# Reading a nanobody interface on 2-keto-4-pentenoate hydratase

The surface this nanobody covers combines a glycine-containing loop, an exposed strand and nearby helices, offering backbone groups, nonpolar patches and scattered charges. It belongs to 2-keto-4-pentenoate hydratase from Sphingomonadales. Nothing here is measured in a lab: every structure and every outcome is a computed prediction.

Target: MISSISLALVRARKAAAALDGFPGDLPETLEDAYDVQAKSRHAWADRVGGWKVGGVPPAFLSRFDERRLAGPIFAKNIYSAIWNEATSMPVYPGFAAIEGELIFCLGDNEDEDTLHVGVEIATSPLPAINDMGPIAVICDFGNNGGLIVGPEIKDWRSYKPNFFEVVTEIEGKIVGKTEMRDFGEDALLALAFMRDHAKRQGIDLPAGTYISTGAITGVHETVAGAQSVVRFGPLGNLRIQLFPAQPLP

Starting nanobody: QVQLVESGGGLVQAGGSLRLSCAASERIDSFYTMGWFRQAPGKEREFVAAIWLRVDITDYADSVKGRFTISRDNNKNTISLQMNSLKPEDTAVYYCAASYNSGWDTSYRFFLHWGQGTQVTVSS

The two are predicted to dock like this:
Amino acid sequence: MISSISLALVRARKAAAALDGFPGDLPETLEDAYDVQAKSRHAWADRVGGWKVGGVPPAFLSRFDERRLAGPIFAKNIYSAIWNEATSMPVYPGFAAIEGELIFCLGDNEDEDTLHVGVEIATSPLPAINDMGPIAVICDFGNNGGLIVGPEIKDWRSYKPNFFEVVTEIEGKIVGKTEMRDFGEDALLALAFMRDHAKRQGIDLPAGTYISTGAITGVHETVAGAQSVVRFGPLGNLRIQLFPAQPLP
Amino acid sequence: QVQLVESGGGLVQAGGSLRLSCAASERIDSFYTMGWFRQAPGKEREFVAAIWLRVDITDYADSVKGRFTISRDNNKNTISLQMNSLKPEDTAVYYCAASYNSGWDTSYRFFLHWGQGTQVTVSS
Repeated sequence: MISSISLALVRARKAAAALDGFPGDLPETLEDAYDVQAKSRHAWADRVGGWKVGGVPPAFLSRFDERRLAGPIFAKNIYSAIWNEATSMPVYPGFAAIEGELIFCLGDNEDEDTLHVGVEIATSPLPAINDMGPIAVICDFGNNGGLIVGPEIKDWRSYKPNFFEVVTEIEGKIVGKTEMRDFGEDALLALAFMRDHAKRQGIDLPAGTYISTGAITGVHETVAGAQSVVRFGPLGNLRIQLFPAQPLP
Repeated sequence: QVQLVESGGGLVQAGGSLRLSCAASERIDSFYTMGWFRQAPGKEREFVAAIWLRVDITDYADSVKGRFTISRDNNKNTISLQMNSLKPEDTAVYYCAASYNSGWDTSYRFFLHWGQGTQVTVSS
């Protein structure tokens, strides 16, 4: 079951094709879901350049003890951007969304970690992936299809703005707006989760690895062809242009 | 511009019931999540209940579980909060909220649209 689920998900991504539904029975445990993810990760022809951290909402916590989940971000899907740069990102025909986030770039030591603004591209061949819940999300690379790493927030550990608001716009419509009151605190909890998770799974987190720490304004569903902007308070904006993913050789 | 309008607040004796309603100016199925928050004087706004509209999954703050029920009516573009076994500690302004976040977090930071609030007062 794990191998057949993994094969179906990887094939759909390689073909840039949507699936009609989850390919088999949903695994019953987080451990089995991560076994699917690991098998798929080892079958994917790219190195892992980062990890996304997402939430397991209270509505699903009656079945699971973990509040967060993780998924790999492959190096070829990681792009660097400067302020106001439009970054073109591919999405699968099933599910597509954007998420404004804070992103760590890990150093050799924890005191050398840098923090960046950025945007996660959430995409999957499964149209209903988020509605299926955290097991399905974990099985398909945490619903990740890419990461835009924006400029560094200099001296982020001491950065204490009086007002810091993140706004997400899709095709000119505001779809999310969040004031960050405790800048960086939630991101540090997400990073701590990722370090513990990596240890439990036998995953290396070398210097240069990106950790995307979760949506600031939410998961904002959209489509190929959409133009979007994430505004990071007084710091600047990142622009996103989505386009249809193409099959891989 | 999306508008949310709460109704049904008022004064009630401890142990009583109230039903709050929230009417939306657009179809509620255009949102991913709707919910209820409350704020007592001198306290921060706190989560009460939410509904994920595509899947009809609900969640509640521990302090109201078993006493409050969130529901929706797509035809009327409303959500409701049935509040039973009310306690003086439930006294607050209750706000309706809506979100385009298809994630599963009930933090108020993910809610874009807010109503003006309706006062609920529970006397001893």

Numbering runs sequentially along each chain, not by an antibody scheme. Each trial changes the template, the best nanobody so far.

## The helical patch and the loop beside it

Q: Trial 1 changes R to N at position 54 and W to N at position 104. R54, in CDR2, forms salt bridges with target D131 and E221. W104, in CDR3, rests against target P57, F60, N130 and D131 and hydrogen-bonds to the N130 backbone. Do these changes weaken binding?

A: Yes, predicted binding falls sharply, and no reliable complex emerges. Asparagine supplies neither arginine's charge nor tryptophan's broad ring, so either loss could be responsible.

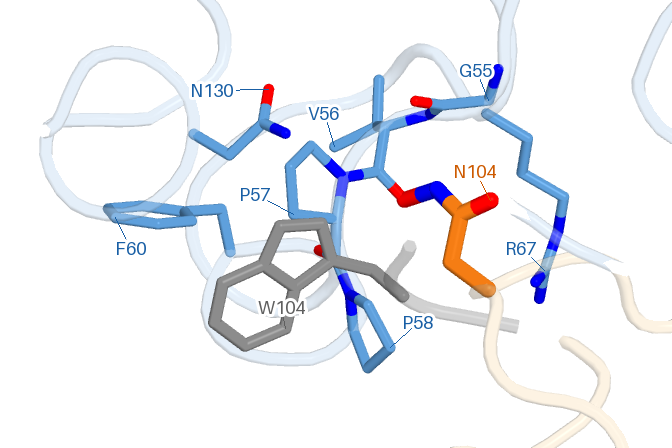
W to N at position 104 near target P57, F60 and N130, with the old side chain gray, the new one orange and target residues blue. Only one of the repeated predictions is pictured each time, with dashes for its possible hydrogen bonds; the text counts only contacts that most of the models share.

Q: Trial 2 changes Y to S at position 32, where the CDR1 tyrosine leans on target E221. Could this boost affinity?

A: No, it likely reduces it. Serine makes no lasting target contact, and binder S102 loses a hydrogen bond to the target's V219 backbone. Serine is probably too short to reach E221.

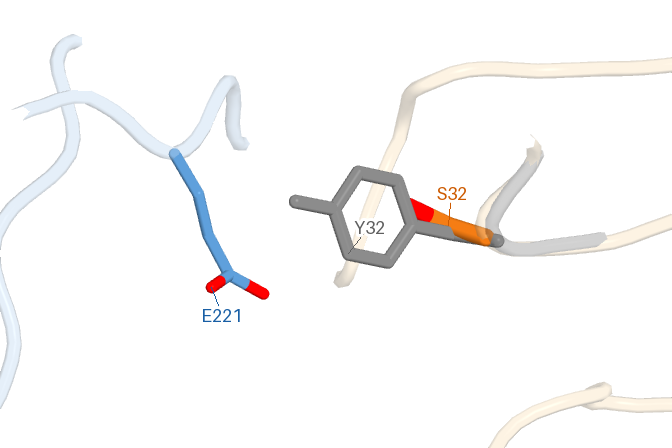
Y to S at position 32, with target E221.

Q: Trial 3 changes Y to F at position 108 and F to G at position 110, both in CDR3. Y108 only grazes target R181, while F110 lies across target I216, T217 and G218. Would you expect a stronger or weaker binder?

A: Much weaker, with no dependable placement predicted. Removing the ring at 110 is the likelier cause, although the two changes are not separated.

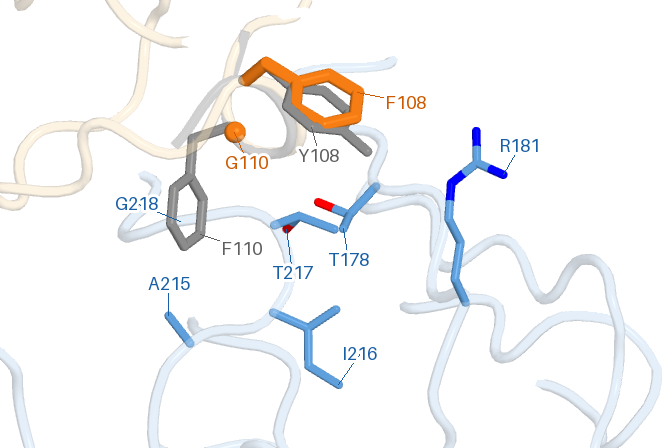
F to G at position 110 and Y to F at position 108, with target R181 and A215 to G218.

Q: Trial 4 changes Y to R at position 32, beside target E221, and F to L at position 110, over target I216 to G218. Do we lose affinity?

A: No, predicted affinity is kept. R32 forms a salt bridge with E221, and L110 touches only T217. Binder S102 trades a hydrogen bond to target V219 for packing. Both replacements seem adequate, though a gain from one could mask a loss from the other.

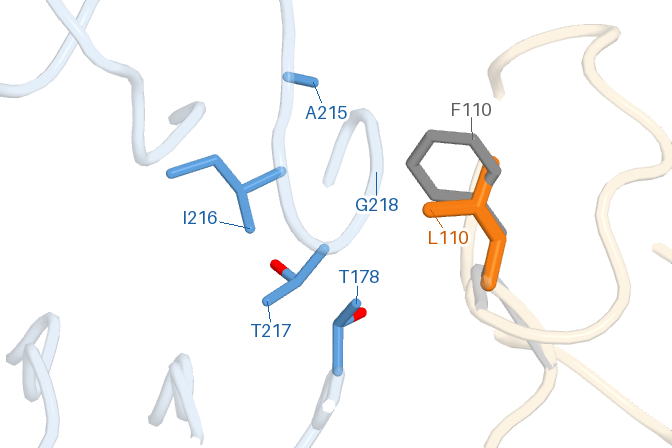
F to L at position 110, with target T178 and A215 to G218.

Q: Trial 5 changes V to T at position 55, which touches target D131, and D to E at position 105, which has no regular target contact. Is this a downgrade?

A: No, it is predicted to be a lateral move. T55 still meets D131, E105 stays free, and binder W104 loses its hydrogen bond to target N130. Both changes are conservative, which may explain the tolerance.

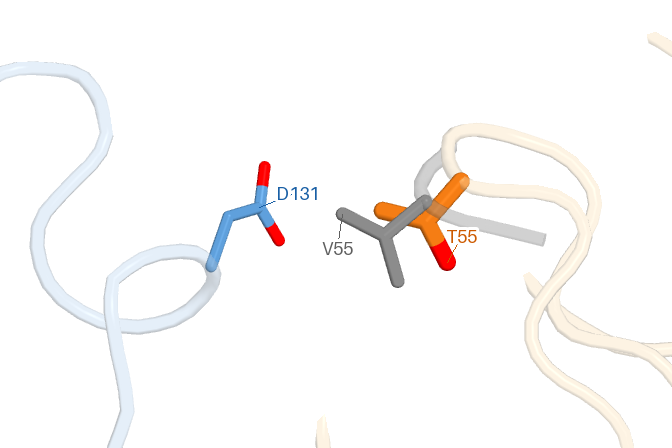
V to T at position 55, with target D131.

## CDR3 along the target's glycine-containing loop

Q: Trial 6 changes N to I at position 101. The asparagine sits against target G218 and hydrogen-bonds to the V219 backbone. With a budget only for improvements, does this qualify?

A: It doesn't; predicted binding drops steeply, leaving no credible pose. A branched, nonpolar side chain probably fits badly against this close stretch of polar backbone.

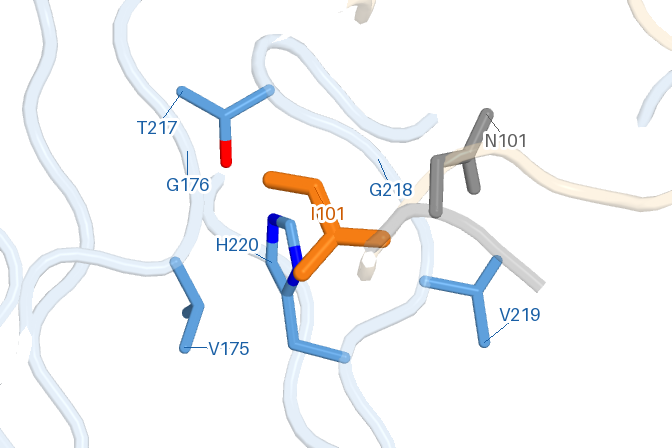
N to I at position 101, laid onto the template's pose, with target T217 to H220.

Q: Trial 7 changes S to G at position 102 and F to Q at position 110. S102 hydrogen-bonds to the target's V219 backbone and to E221, and F110 covers target I216 to G218. Does the pair weaken binding?

A: Yes, severely in the prediction, which finds no settled complex. Glycine removes a hydroxyl and loosens the loop, while glutamine replaces a nonpolar ring with a polar amide. Either could account for it.

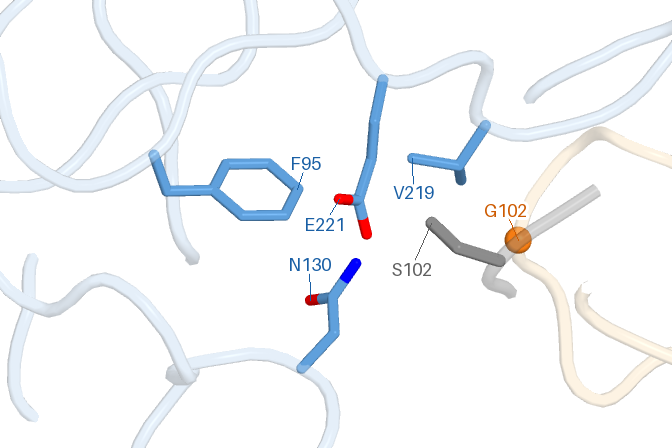
S to G at position 102, laid onto the template's pose, with target V219 and E221.

Q: Trial 8 changes F to Y at position 110, on target I216 to G218. Could this boost affinity?

A: No, binding likely stays level. Tyrosine keeps those contacts and adds a hydrogen bond to the target's A215 backbone. That bond may only repay the cost of taking the hydroxyl out of water.

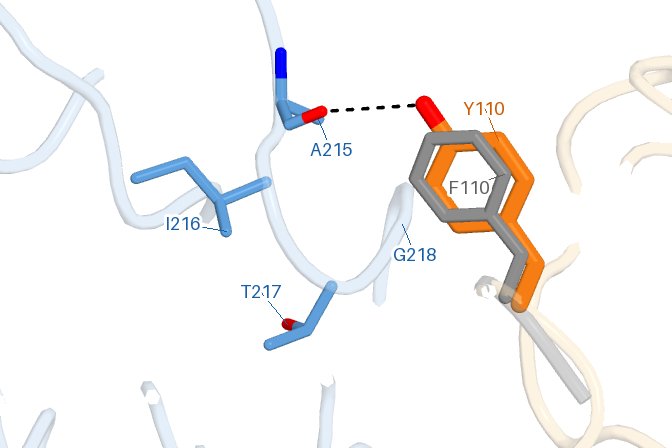
F to Y at position 110, with target A215 to G218.

Q: Trial 9 changes T to V at position 106, a CDR3 residue with no persistent target contact. Stronger or weaker?

A: Stronger, as predicted, and V106 enters the template. Valine makes no consistent contact here either, and binder S102 loses one hydrogen bond to target V219. The contacts do not explain the gain.

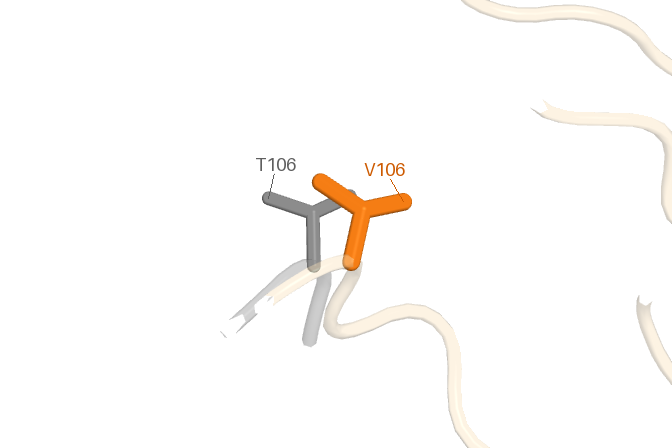
T to V at position 106, with no target residue close enough to draw.

## The strand, the loop and neighboring CDR2

Q: Trial 10 changes Y to V at position 100 and F to I at position 110. Y100 lies on target K173 and V175, hydrogen-bonds to K173 and, through its backbone, to H220. F110 now touches target T217 and G218. Do we lose affinity?

A: Yes, predicted affinity falls a long way, and the binder cannot be placed with confidence. Shorter, branched side chains may fail to cover what the rings do, but their separate effects are unknown.

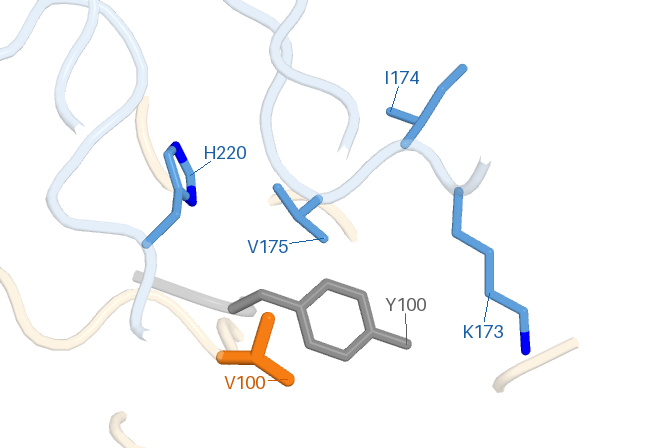
Y to V at position 100, with target K173, V175 and H220.

Q: Trial 11 changes W to R at position 52, a CDR2 residue without a stable target contact, and N to S at position 101, against target G218 and V219. Is this a downgrade?

A: No, it is a predicted upgrade, and both changes join the template. R52 makes no firm contact, while S101 keeps the G218 packing and V219 hydrogen bond. Binder W104 gains target V56 and V137, F110 gains target A215, and Y100 loses its hydrogen bond to target K173. CDR3 may seat better, though neither change can be credited alone.

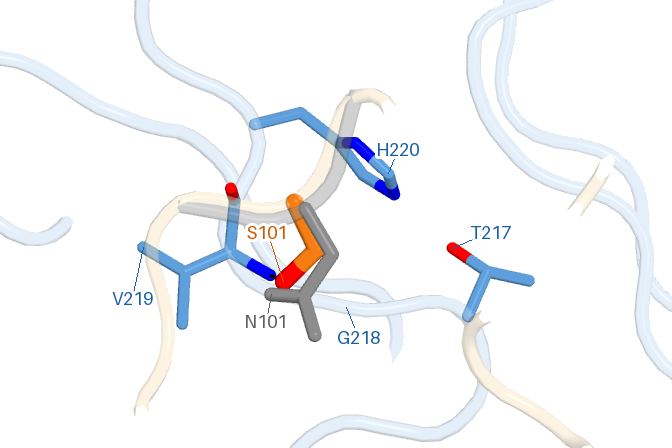
N to S at position 101, with target T217 to H220.

Q: Trial 12 changes F to Y at position 110 in this template, where the ring spans target A215 to G218. Does it qualify as an improvement?

A: It doesn't; predicted binding is flat. Tyrosine again hydrogen-bonds to the A215 backbone and covers I216 to G218, suggesting that the hydroxyl adds little.

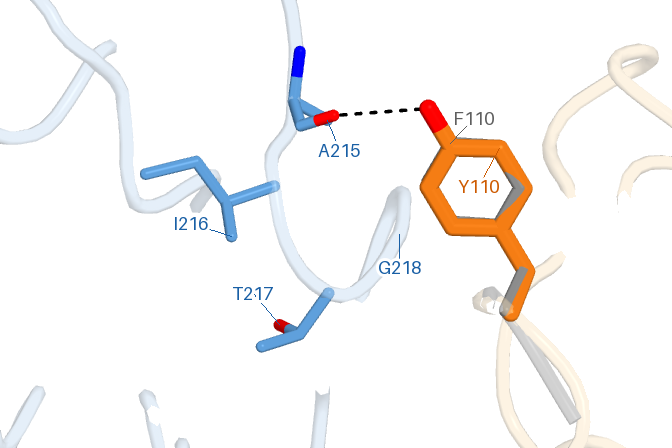
F to Y at position 110, with target A215 to G218.

Q: Trial 13 changes D to S at position 59, which touches target P58, and Y to F at position 100, which meets target K173, V175 and H220. Do these changes weaken binding?

A: Yes, predicted binding weakens. S59 lets go of P58, while F100 keeps tyrosine's contacts. A salt bridge to target D131 passes from binder R54 to R52, and W104 shifts from target V56 and G133 to A59 and F60. This rearrangement may be the cost, and either change could cause it.

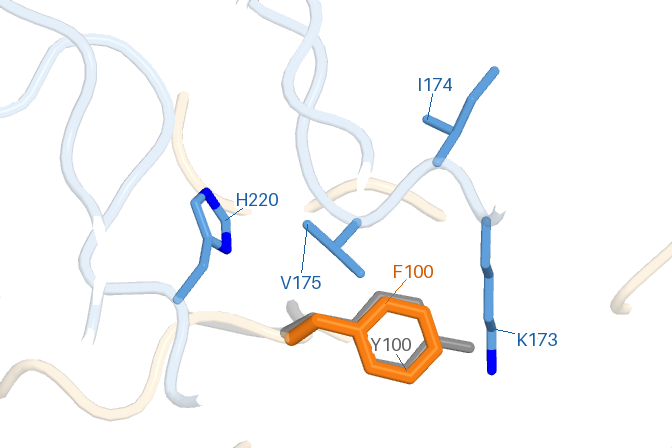
Y to F at position 100, with target K173, V175 and H220.

Q: Trial 14 changes S to P at position 101, where serine meets target G218 and hydrogen-bonds to the V219 backbone. Could this boost affinity?

A: No, it likely reduces it greatly, and no convincing pose remains. Proline constrains the loop and cannot donate a hydrogen bond. Alongside isoleucine's result, this suggests a need for a small polar residue.

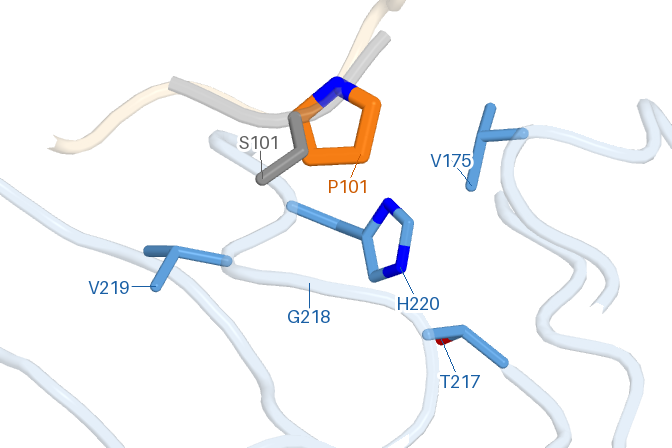
S to P at position 101, laid onto the template's pose, with target T217 to H220.

Q: Trial 15 changes I to V at position 57, in CDR2, and D to G at position 105, in CDR3. Neither old residue keeps a hold on the target. Stronger or weaker?

A: Stronger in the prediction, and both changes are kept. Neither new residue makes steady contact. Binder R54 adds packing against target D131, and F110 loses target A215. These small shifts leave the gain unexplained, though glycine might ease the turn beside W104.

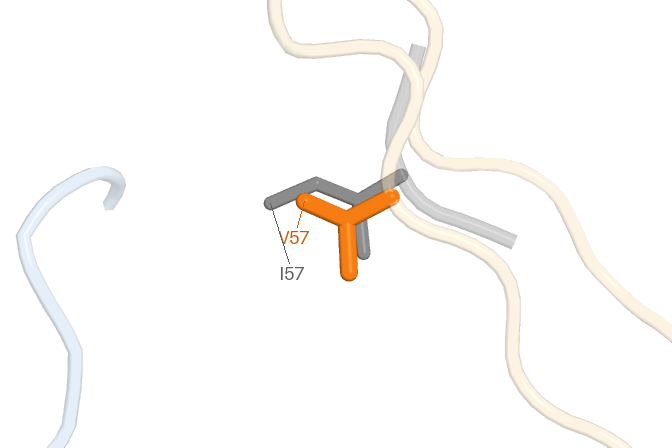
I to V at position 57, with no target residue close enough to draw.

## The interface as a whole

The best design comes from trial 15. It carries R52, V57, S101, G105 and V106, and is predicted to bind far better than the start.

Final nanobody: QVQLVESGGGLVQAGGSLRLSCAASERIDSFYTMGWFRQAPGKEREFVAAIRLRVDVTDYADSVKGRFTISRDNNKNTISLQMNSLKPEDTAVYYCAASYSSGWGVSYRFFLHWGQGTQVTVSS

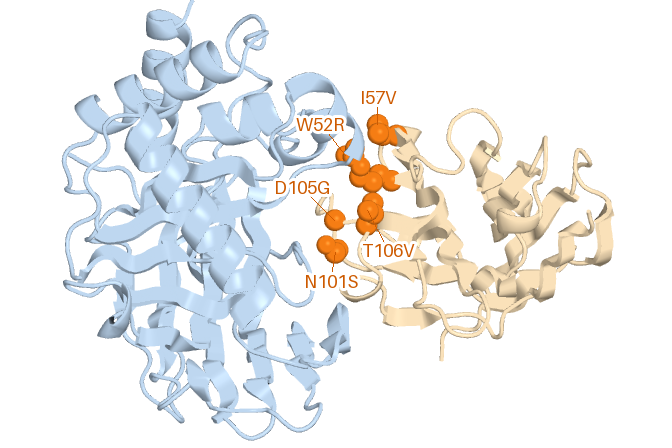
The final complex, target pale blue and binder pale orange, with side chains that differ from the start as orange spheres.

The predictions favor a CDR3 fitted closely to the target's G218 to E221 loop, with a small polar residue at binder position 101 and serine at 102. They favor tyrosine at 100 over target K173 and V175, and phenylalanine or tyrosine at 110, where leucine also passes in combination with R32. Position 32 appears to need a side chain long enough to reach target E221.

They also favor keeping W104 on the patch around target P57, P134 and V137, and R54 against target D131 and E221, although these two are only tested together. Binder R109, bridging to target D186, and L112, along the target's I174 to K177 strand, make contacts but go untested.

The predictions disfavor isoleucine or proline at 101, serine at 32, and paired changes that strip the rings from 100, 104 or 110. Gains come from variants that preserve the main contacts and alter their surroundings, including V106, which touches target P58 in the final model.